Biochemist: The target is the bifunctional protein GAL10 from Elsinoe.

Target sequence: MSVENHTINNPKTATWGLQITEADYSKMKGAFEAEDMDQKWEVVTESLSGGQLVVHINRSWTKEDFYILTVAAAKNNEKAVIEKITWENKPNFDTSEEDGKNEAAGLARGLLGCDLEGHPGGWKPSKK

Starting antibody Fv: VH: QVQLQESGPGLVKPSQTLSLTCSFSGFSLSAERYAAGWIRQPSGKGLEWLAYILYDDNKLYNPSLKSRLTISKDTSKNQVSLKITSVTAADTAVYFCARATDNGLAYWGQGTLVTVSS VL: DIQMTQSTSSLSASVGDRVTITCRASQRIIGFLAWYQQKPGKAVKLLIYYARSLQSGVPSRFSGSGSGTDYTLTISSLQQEDFATYFCQQDFSKYDTFGQGTKLEIK

This is the structural model for those sequences.
Amino acid sequence: MSVENHTINNPKTATWGLQITEADYSKMKGAFEAEDMDQKWEVVTESLSGGQLVVHINRSWTKEDFYILTVAAAKNNEKAVIEKITWENKPNFDTSEEDGKNEAAGLARGLLGCDLEGHPGGWKPSKK
Amino acid sequence: QVQLQESGPGLVKPSQTLSLTCSFSGFSLSAERYAAGWIRQPSGKGLEWLAYILYDDNKLYNPSLKSRLTISKDTSKNQVSLKITSVTAADTAVYFCARATDNGLAYWGQGTLVTVSS
Amino acid sequence: DIQMTQSTSSLSASVGDRVTITCRASQRIIGFLAWYQQKPGKAVKLLIYYARSLQSGVPSRFSGSGSGTDYTLTISSLQQEDFATYFCQQDFSKYDTFGQGTKLEIK
């Protein structure tokens, strides 16, 4: 799984420090590829040395990145953690850090089945 | 200048297959990140999306109509086609083709009226 | 699927008026909403994408706002050529859906 070299056009970056479960980490590592055009979102994940993940949440047609998560693997009795988020702050549509985190959490829950229970914001899809 | 031109039969009898063609100028159907699509509008009603075909030949159909729809493209002729089988009066509409990204339909044709009547 | 509702089917206004047209999604679409203008006998025109971004060639009197489920199209000073039907559309989820349309008529 290689990531197309798409960059966020108007990036904002923030630390997150969100501890996550091994189940959530594994789901982020597994990624999510759109199988056809009716899946307008995809997740493409780069696995780097030391178990670090760079998780790209993008539009499946244009490959436009909207969120990039930097995730550290669990080590030395420390849980896996989402260390950093970078999000698209479109011209004339100012997206706050809180909104960026809530939107990325919602997409990770909806697309990957992550819980992210340590993050209270963002929508949570209905279980079916 | 991107231009789209629909071509259709005008009149189709019930139970027949409706065939539509959209010709593009000023834009290649091979251009990455773009789709071509079909939208229809019955008289006095709203817009109904029918199908998209992406530059890499991936296709998406409106699920309520999927069993009757076939979208295809001919890159060498810069054309996109739609077939609708087993038509009824409910398929009477103005049919538009459009060029789309996953952020909207930036270019539309002027539409072609198709009437399904005995 | 995500349903798009334009609660006002018809709106009367005069040249120079400020006009607001609303659109509501049945669930959050996080700004993946477009606005279109339709005139009889003419190609449909994209006005606004990503809820607020103005399409190239569209006059600056058009603007979009909103987030979550509630979105608006505003025309700040209505011109003669703006009398048309306006549709919203979500492109956040699996299948594109359109609002029912709001016809803007001369008063």

Structural biologist: All structures and binding changes here are computed predictions, not experimental observations.

Biochemist: Numbering each chain sequentially, does VL F92W, in CDR-L3, impair binding?

Structural biologist: Yes, predicted binding is impaired. VL Phe92 rests against target Trp41 and Leu107, and its backbone hydrogen-bonds to Trp41. The larger tryptophan may not fit, but this variant's pose is too uncertain to tell. The starting design remains the incumbent.

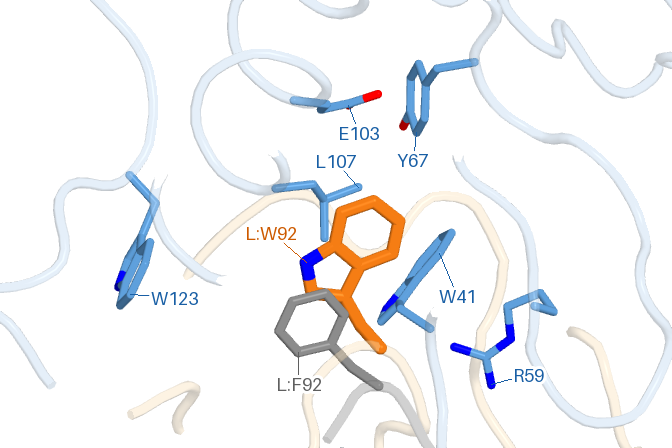
VL F92W is shown near target Trp41 and Leu107, with the old side chain gray, the new one orange and target residues blue. The close-ups each come from a single predicted structure, whose polar contacts are dashed; the text counts only contacts that most of the models share.

Biochemist: What's the binding outcome of VH R33T, in CDR-H1?

Structural biologist: No meaningful shift is predicted, so the incumbent stays. Threonine keeps arginine's packing against target Thr62 but loses the hydrogen bond to that residue's backbone, which suggests the bond contributes little.

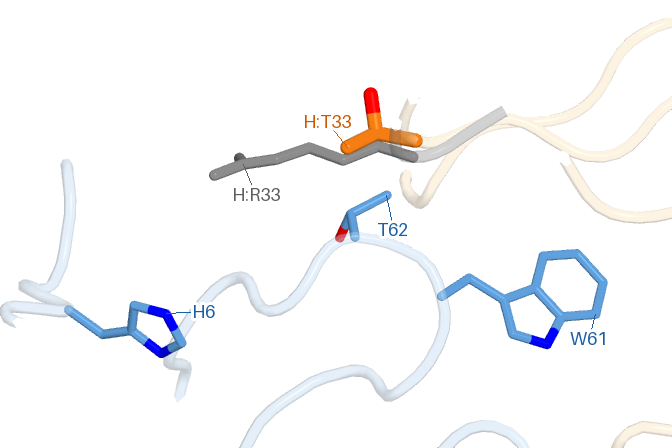
VH R33T is shown with target Trp61 and Thr62.

Biochemist: Does VL I30Q, in CDR-L1, sacrifice binding strength?

Structural biologist: Yes, predicted strength drops, and isoleucine stays. VL Ile30 lies against target Glu103. Polar glutamine might pack less well, but the variant cannot be placed reliably, so the cause remains open.

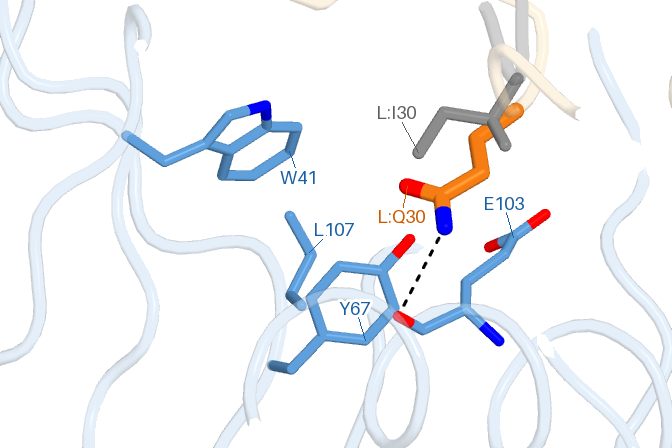
VL I30Q is shown with target Glu103 and Leu107.

Biochemist: Does VH K59T, in CDR-H2, impair binding?

Structural biologist: No, modelled binding is left intact. VH Lys59 only grazes target Met37, and threonine makes no lasting contact. VH Ala100 now meets target Trp61, without evident benefit. The mutation is not kept.

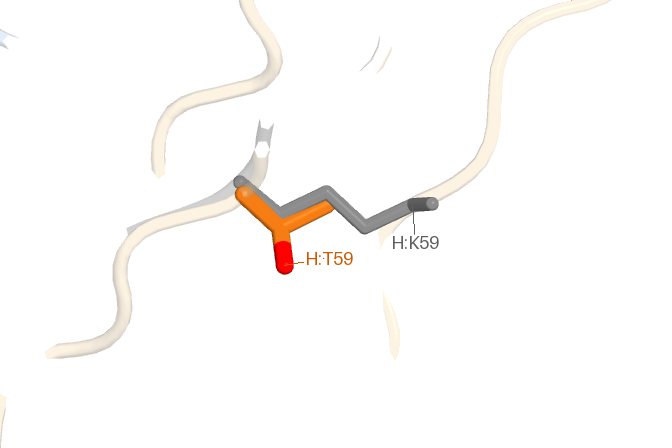
VH K59T is shown with the old binder laid onto the new pose and no target residue close enough to draw.

Biochemist: What's the outcome of VL R28M, in CDR-L1?

Structural biologist: A large predicted improvement, and this variant becomes the incumbent. VL Arg28 has no stable partner, whereas methionine settles against target Trp123. Its flexible, nonpolar side chain suits an indole ring, which plausibly explains the gain. VL Tyr50 also picks up contact with target Phe93.

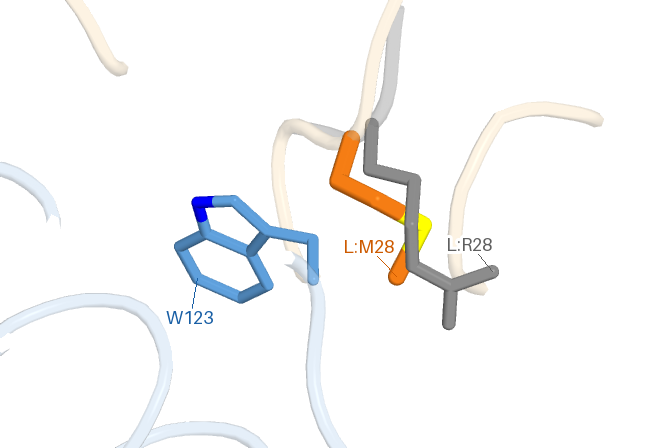
VL R28M is shown with target Trp123.

Biochemist: Does VH D102T, in CDR-H3, sacrifice strength?

Structural biologist: Yes, computed strength falls, so aspartate stays. In the incumbent, VH Asp102 nestles against target Arg59, Trp61 and Thr62, forming a salt bridge with Arg59 and a hydrogen bond with Thr62. Threonine merely touches target Thr62 and Glu64, and contacts elsewhere with target Asp38, Phe93 and Trp123 are lost. Aspartate's bonds seem to outweigh any repulsion from nearby Glu64.

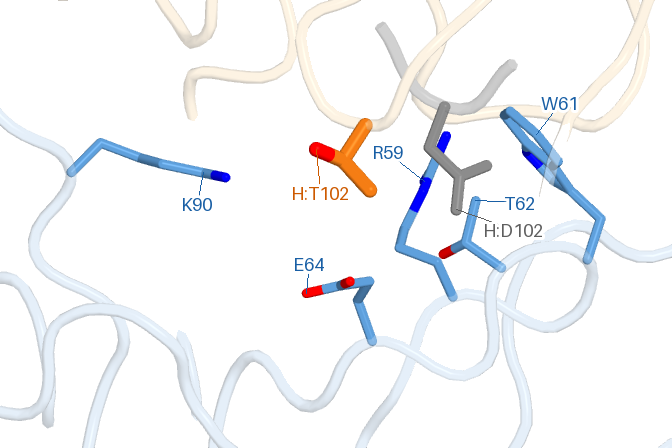
VH D102T is shown with target Arg59, Trp61, Thr62 and Glu64.

Biochemist: Does VH D102Y impair binding?

Structural biologist: Yes, binding is predicted to weaken, and the incumbent holds. Tyrosine leans on target Glu64 and gives up aspartate's network, probably because a bulky neutral ring cannot occupy the same niche. VL Arg52 gains a salt bridge to target Asp99, and VL Ile30 replaces VL Phe92 against target Leu107, but these changes don't compensate.

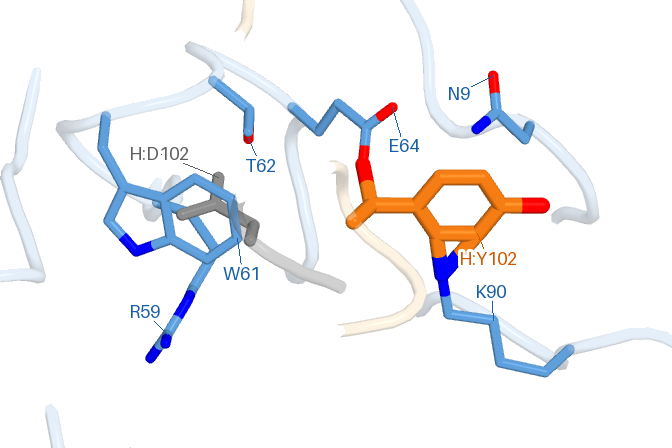
VH D102Y is shown with target Arg59, Thr62 and Glu64.

Biochemist: What does VL R52F, in CDR-L2, do to binding?

Structural biologist: A reduction is predicted, so it is dropped. Both side chains contact target Phe93, but neighbouring VL Tyr50 loses its packing with target Lys90 and Phe93. The new ring may disturb that tyrosine.

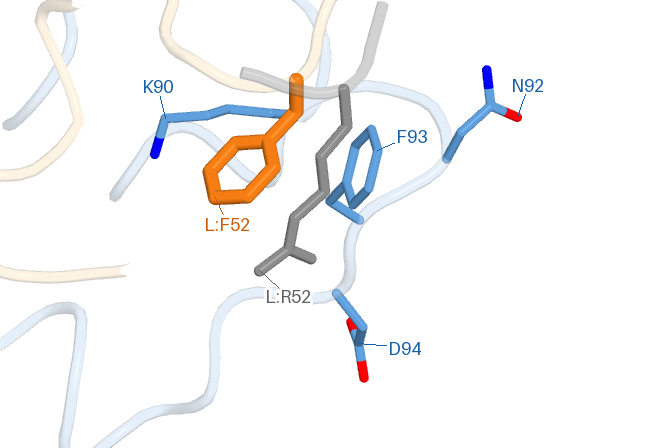
VL R52F is shown with target Lys90 and Phe93.

Biochemist: Does VL R52D sacrifice strength?

Structural biologist: Yes, a great deal of predicted strength, and arginine stays. Aspartate still reaches target Phe93, while VL Tyr50 loses that contact and VH Leu60 leaves target Asp38. Those losses hardly explain so large a drop. A carboxylate may be costly beside an aromatic ring and near target Asp94.

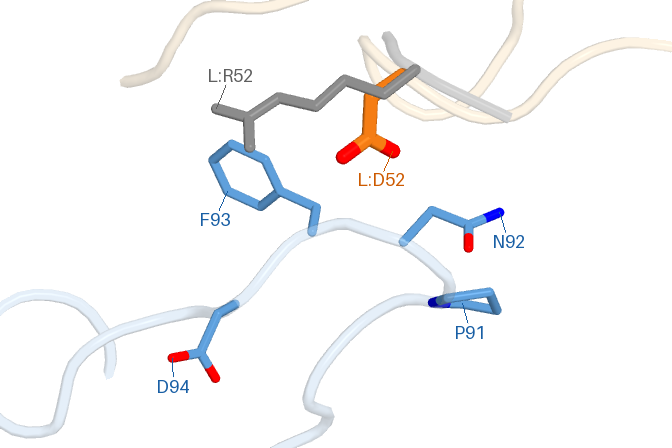
VL R52D is shown with target Phe93 and Asp94.

Biochemist: Do VL D91N and VL S93D, together in CDR-L3, impair binding?

Structural biologist: No, they improve predicted binding, and both join the incumbent. VL Asn91 gives up the salt bridge to target Arg59 but still hydrogen-bonds to it through the backbone. Where serine only brushes target Lys40, VL Asp93 makes a backbone hydrogen bond. VL Tyr50 loses target Phe93. Moving the negative charge along the loop may suit Lys40, though neither mutation can be credited alone.

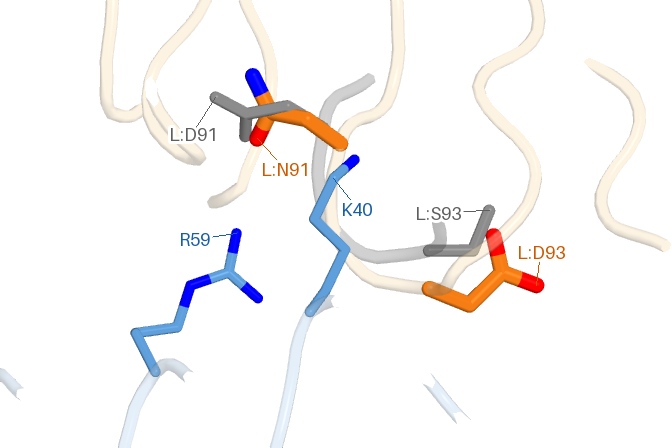
VL D91N and VL S93D are shown with target Lys40 and Arg59.

Biochemist: What's the outcome of VH D102S with the reversion VL N91D?

Structural biologist: A large reduction in modelled binding, so neither is kept. The incumbent's VH Asp102 contacts target Lys40 and hydrogen-bonds with target Arg59, Trp61 and Thr62. Serine trades all that for a hydrogen bond to target Glu64, and VL Ile30 loses target Trp123. VL Asp91 forms salt bridges with target Lys40 and Arg59, which apparently cannot make up the difference.

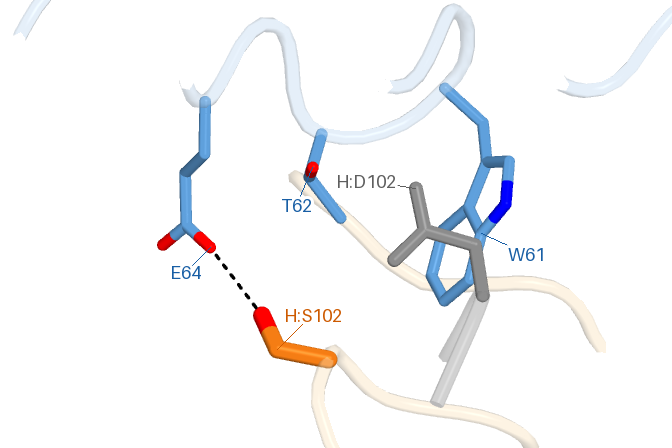
VH D102S is shown near target Trp61, Thr62 and Glu64, with the old binder laid onto the new pose.

Biochemist: Does VH D102R with VL N91D sacrifice strength?

Structural biologist: Yes, predicted strength falls sharply, and the incumbent stands. VH Arg102 pairs with target Glu64 and touches target Asn9, while VL Asp91 regains its salt bridge to target Arg59. However, the VH Asp102 network disappears, VH Tyr52 leaves target Trp61, and VL Phe92 loses its backbone bond to Arg59. Complementary charges seem a poor substitute for the original fit.

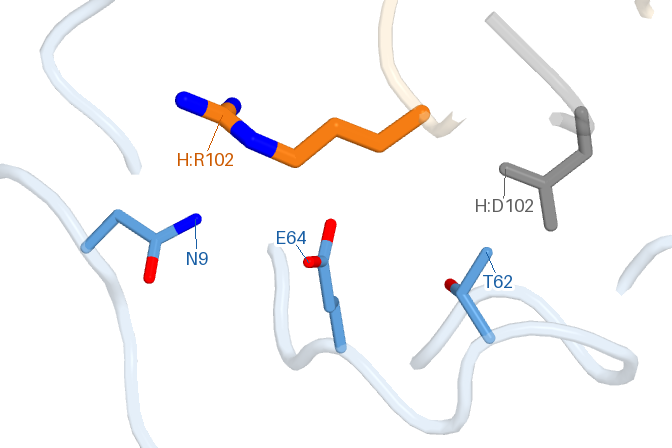
VH D102R is shown near target Asn9 and Glu64, with the old binder laid onto the new pose.

Biochemist: Does VL R52I impair binding?

Structural biologist: No, binding is expected to stay about the same, and the incumbent is unchanged. Isoleucine keeps the contact with target Phe93 and packs against target Asn92, replacing arginine's hydrogen bond to that backbone. A positive charge therefore looks dispensable here.

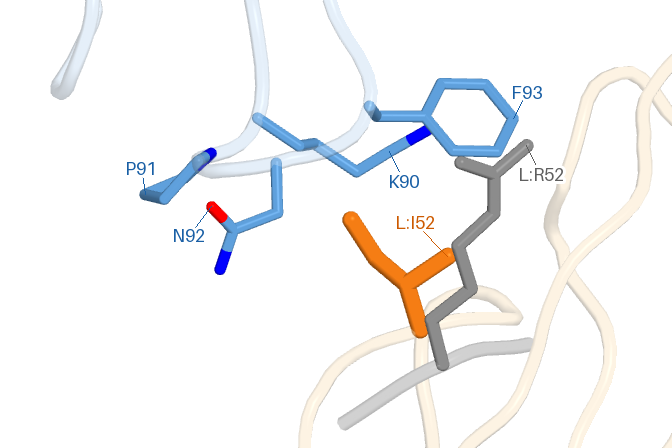
VL R52I is shown with target Asn92 and Phe93.

Biochemist: What's the outcome of VH N58S, in CDR-H2?

Structural biologist: No meaningful predicted shift, so asparagine stays. It only skims target Gln39, and serine is just as loosely associated with target Met37. The position appears peripheral.

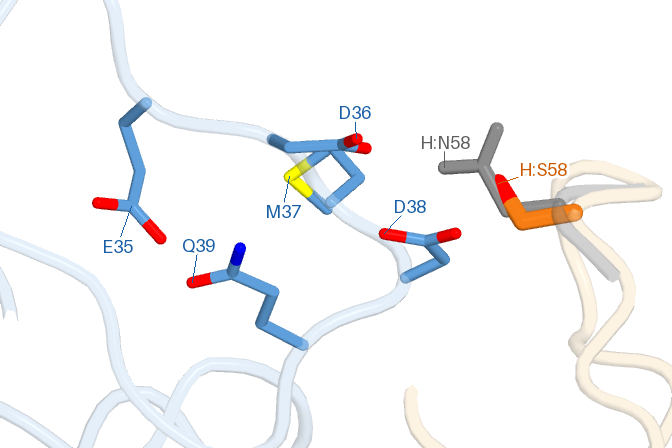
VH N58S is shown with target Met37 and Gln39.

Biochemist: Does VH D102Y with VL D93Y sacrifice strength?

Structural biologist: Yes, computed strength declines, and both are dropped. VH Tyr102 again exchanges aspartate's network for contact with target Glu64, and VH Tyr52 loses target Trp61. VL Tyr93 packs against and hydrogen-bonds to target Gln39, while the backbone bond to target Lys40 passes to VL Lys94. Since VH D102Y is unfavorable alone on an earlier incumbent, it probably contributes, but the effect of VL D93Y is unresolved.

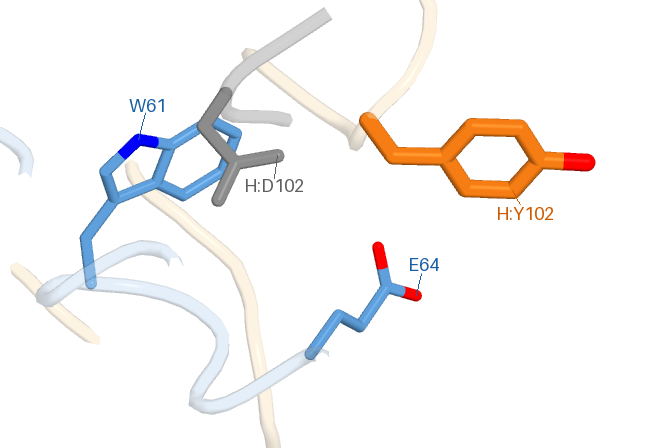
VH D102Y is shown near target Trp61 and Glu64, with the old binder laid onto the new pose.

Biochemist: Does VL G31N, in CDR-L1, impair binding?

Structural biologist: No, it improves predicted binding and is carried forward. Glycine scarcely reaches target Lys90, whereas asparagine supplies a side chain that lies against target Phe93. VL Tyr50 returns to that ring too, so fuller coverage of Phe93 is a likely explanation.

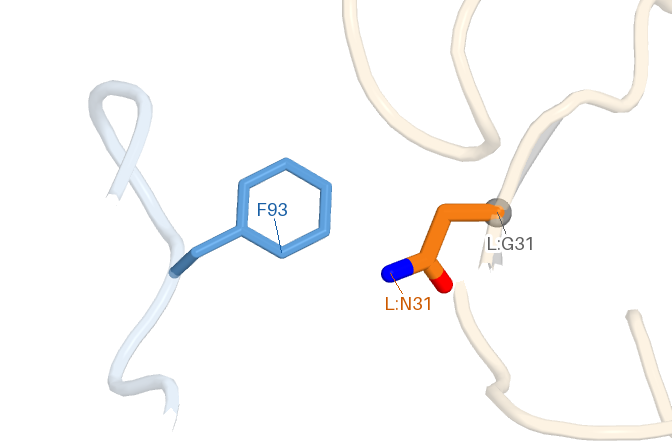
VL G31N is shown with target Phe93.

Biochemist: Which design is best overall?

Structural biologist: The one carrying VL R28M, G31N, D91N and S93D, with VH unchanged. It is predicted to bind far better than the start, with a confidently modelled interface.

Final sequence: VH: QVQLQESGPGLVKPSQTLSLTCSFSGFSLSAERYAAGWIRQPSGKGLEWLAYILYDDNKLYNPSLKSRLTISKDTSKNQVSLKITSVTAADTAVYFCARATDNGLAYWGQGTLVTVSS VL: DIQMTQSTSSLSASVGDRVTITCRASQMIINFLAWYQQKPGKAVKLLIYYARSLQSGVPSRFSGSGSGTDYTLTISSLQQEDFATYFCQQNFDKYDTFGQGTKLEIK

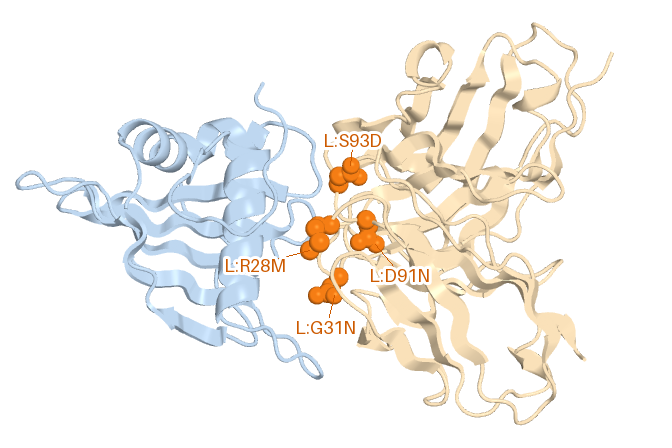
The final complex is shown with the target pale blue, the binder pale orange and side chains that differ from the start as orange spheres.

Biochemist: What does this target want from a binder?

Structural biologist: The predictions favor a compact hydrogen-bonding acid, VH Asp102, against target Arg59, Trp61 and Thr62; every variant replacing it fares worse. Around it they place aromatic packing: VH Tyr52 on target Trp61, and VL Phe32 and Phe92 on target Trp41. Target Lys40 pairs with VL Asp96, and the combination of VL Asn91 and Asp93 is preferred beside it.

They also favor covering the target's outlying aromatics, with nonpolar VL Met28 on Trp123 and small VL Asn31 on Phe93. VL position 52 accepts arginine or isoleucine, and the mutations tried at VH 33, 58 and 59 matter little. They disfavor phenylalanine and especially aspartate at VL 52, glutamine in place of VL Ile30, and enlarging VL Phe92 to tryptophan.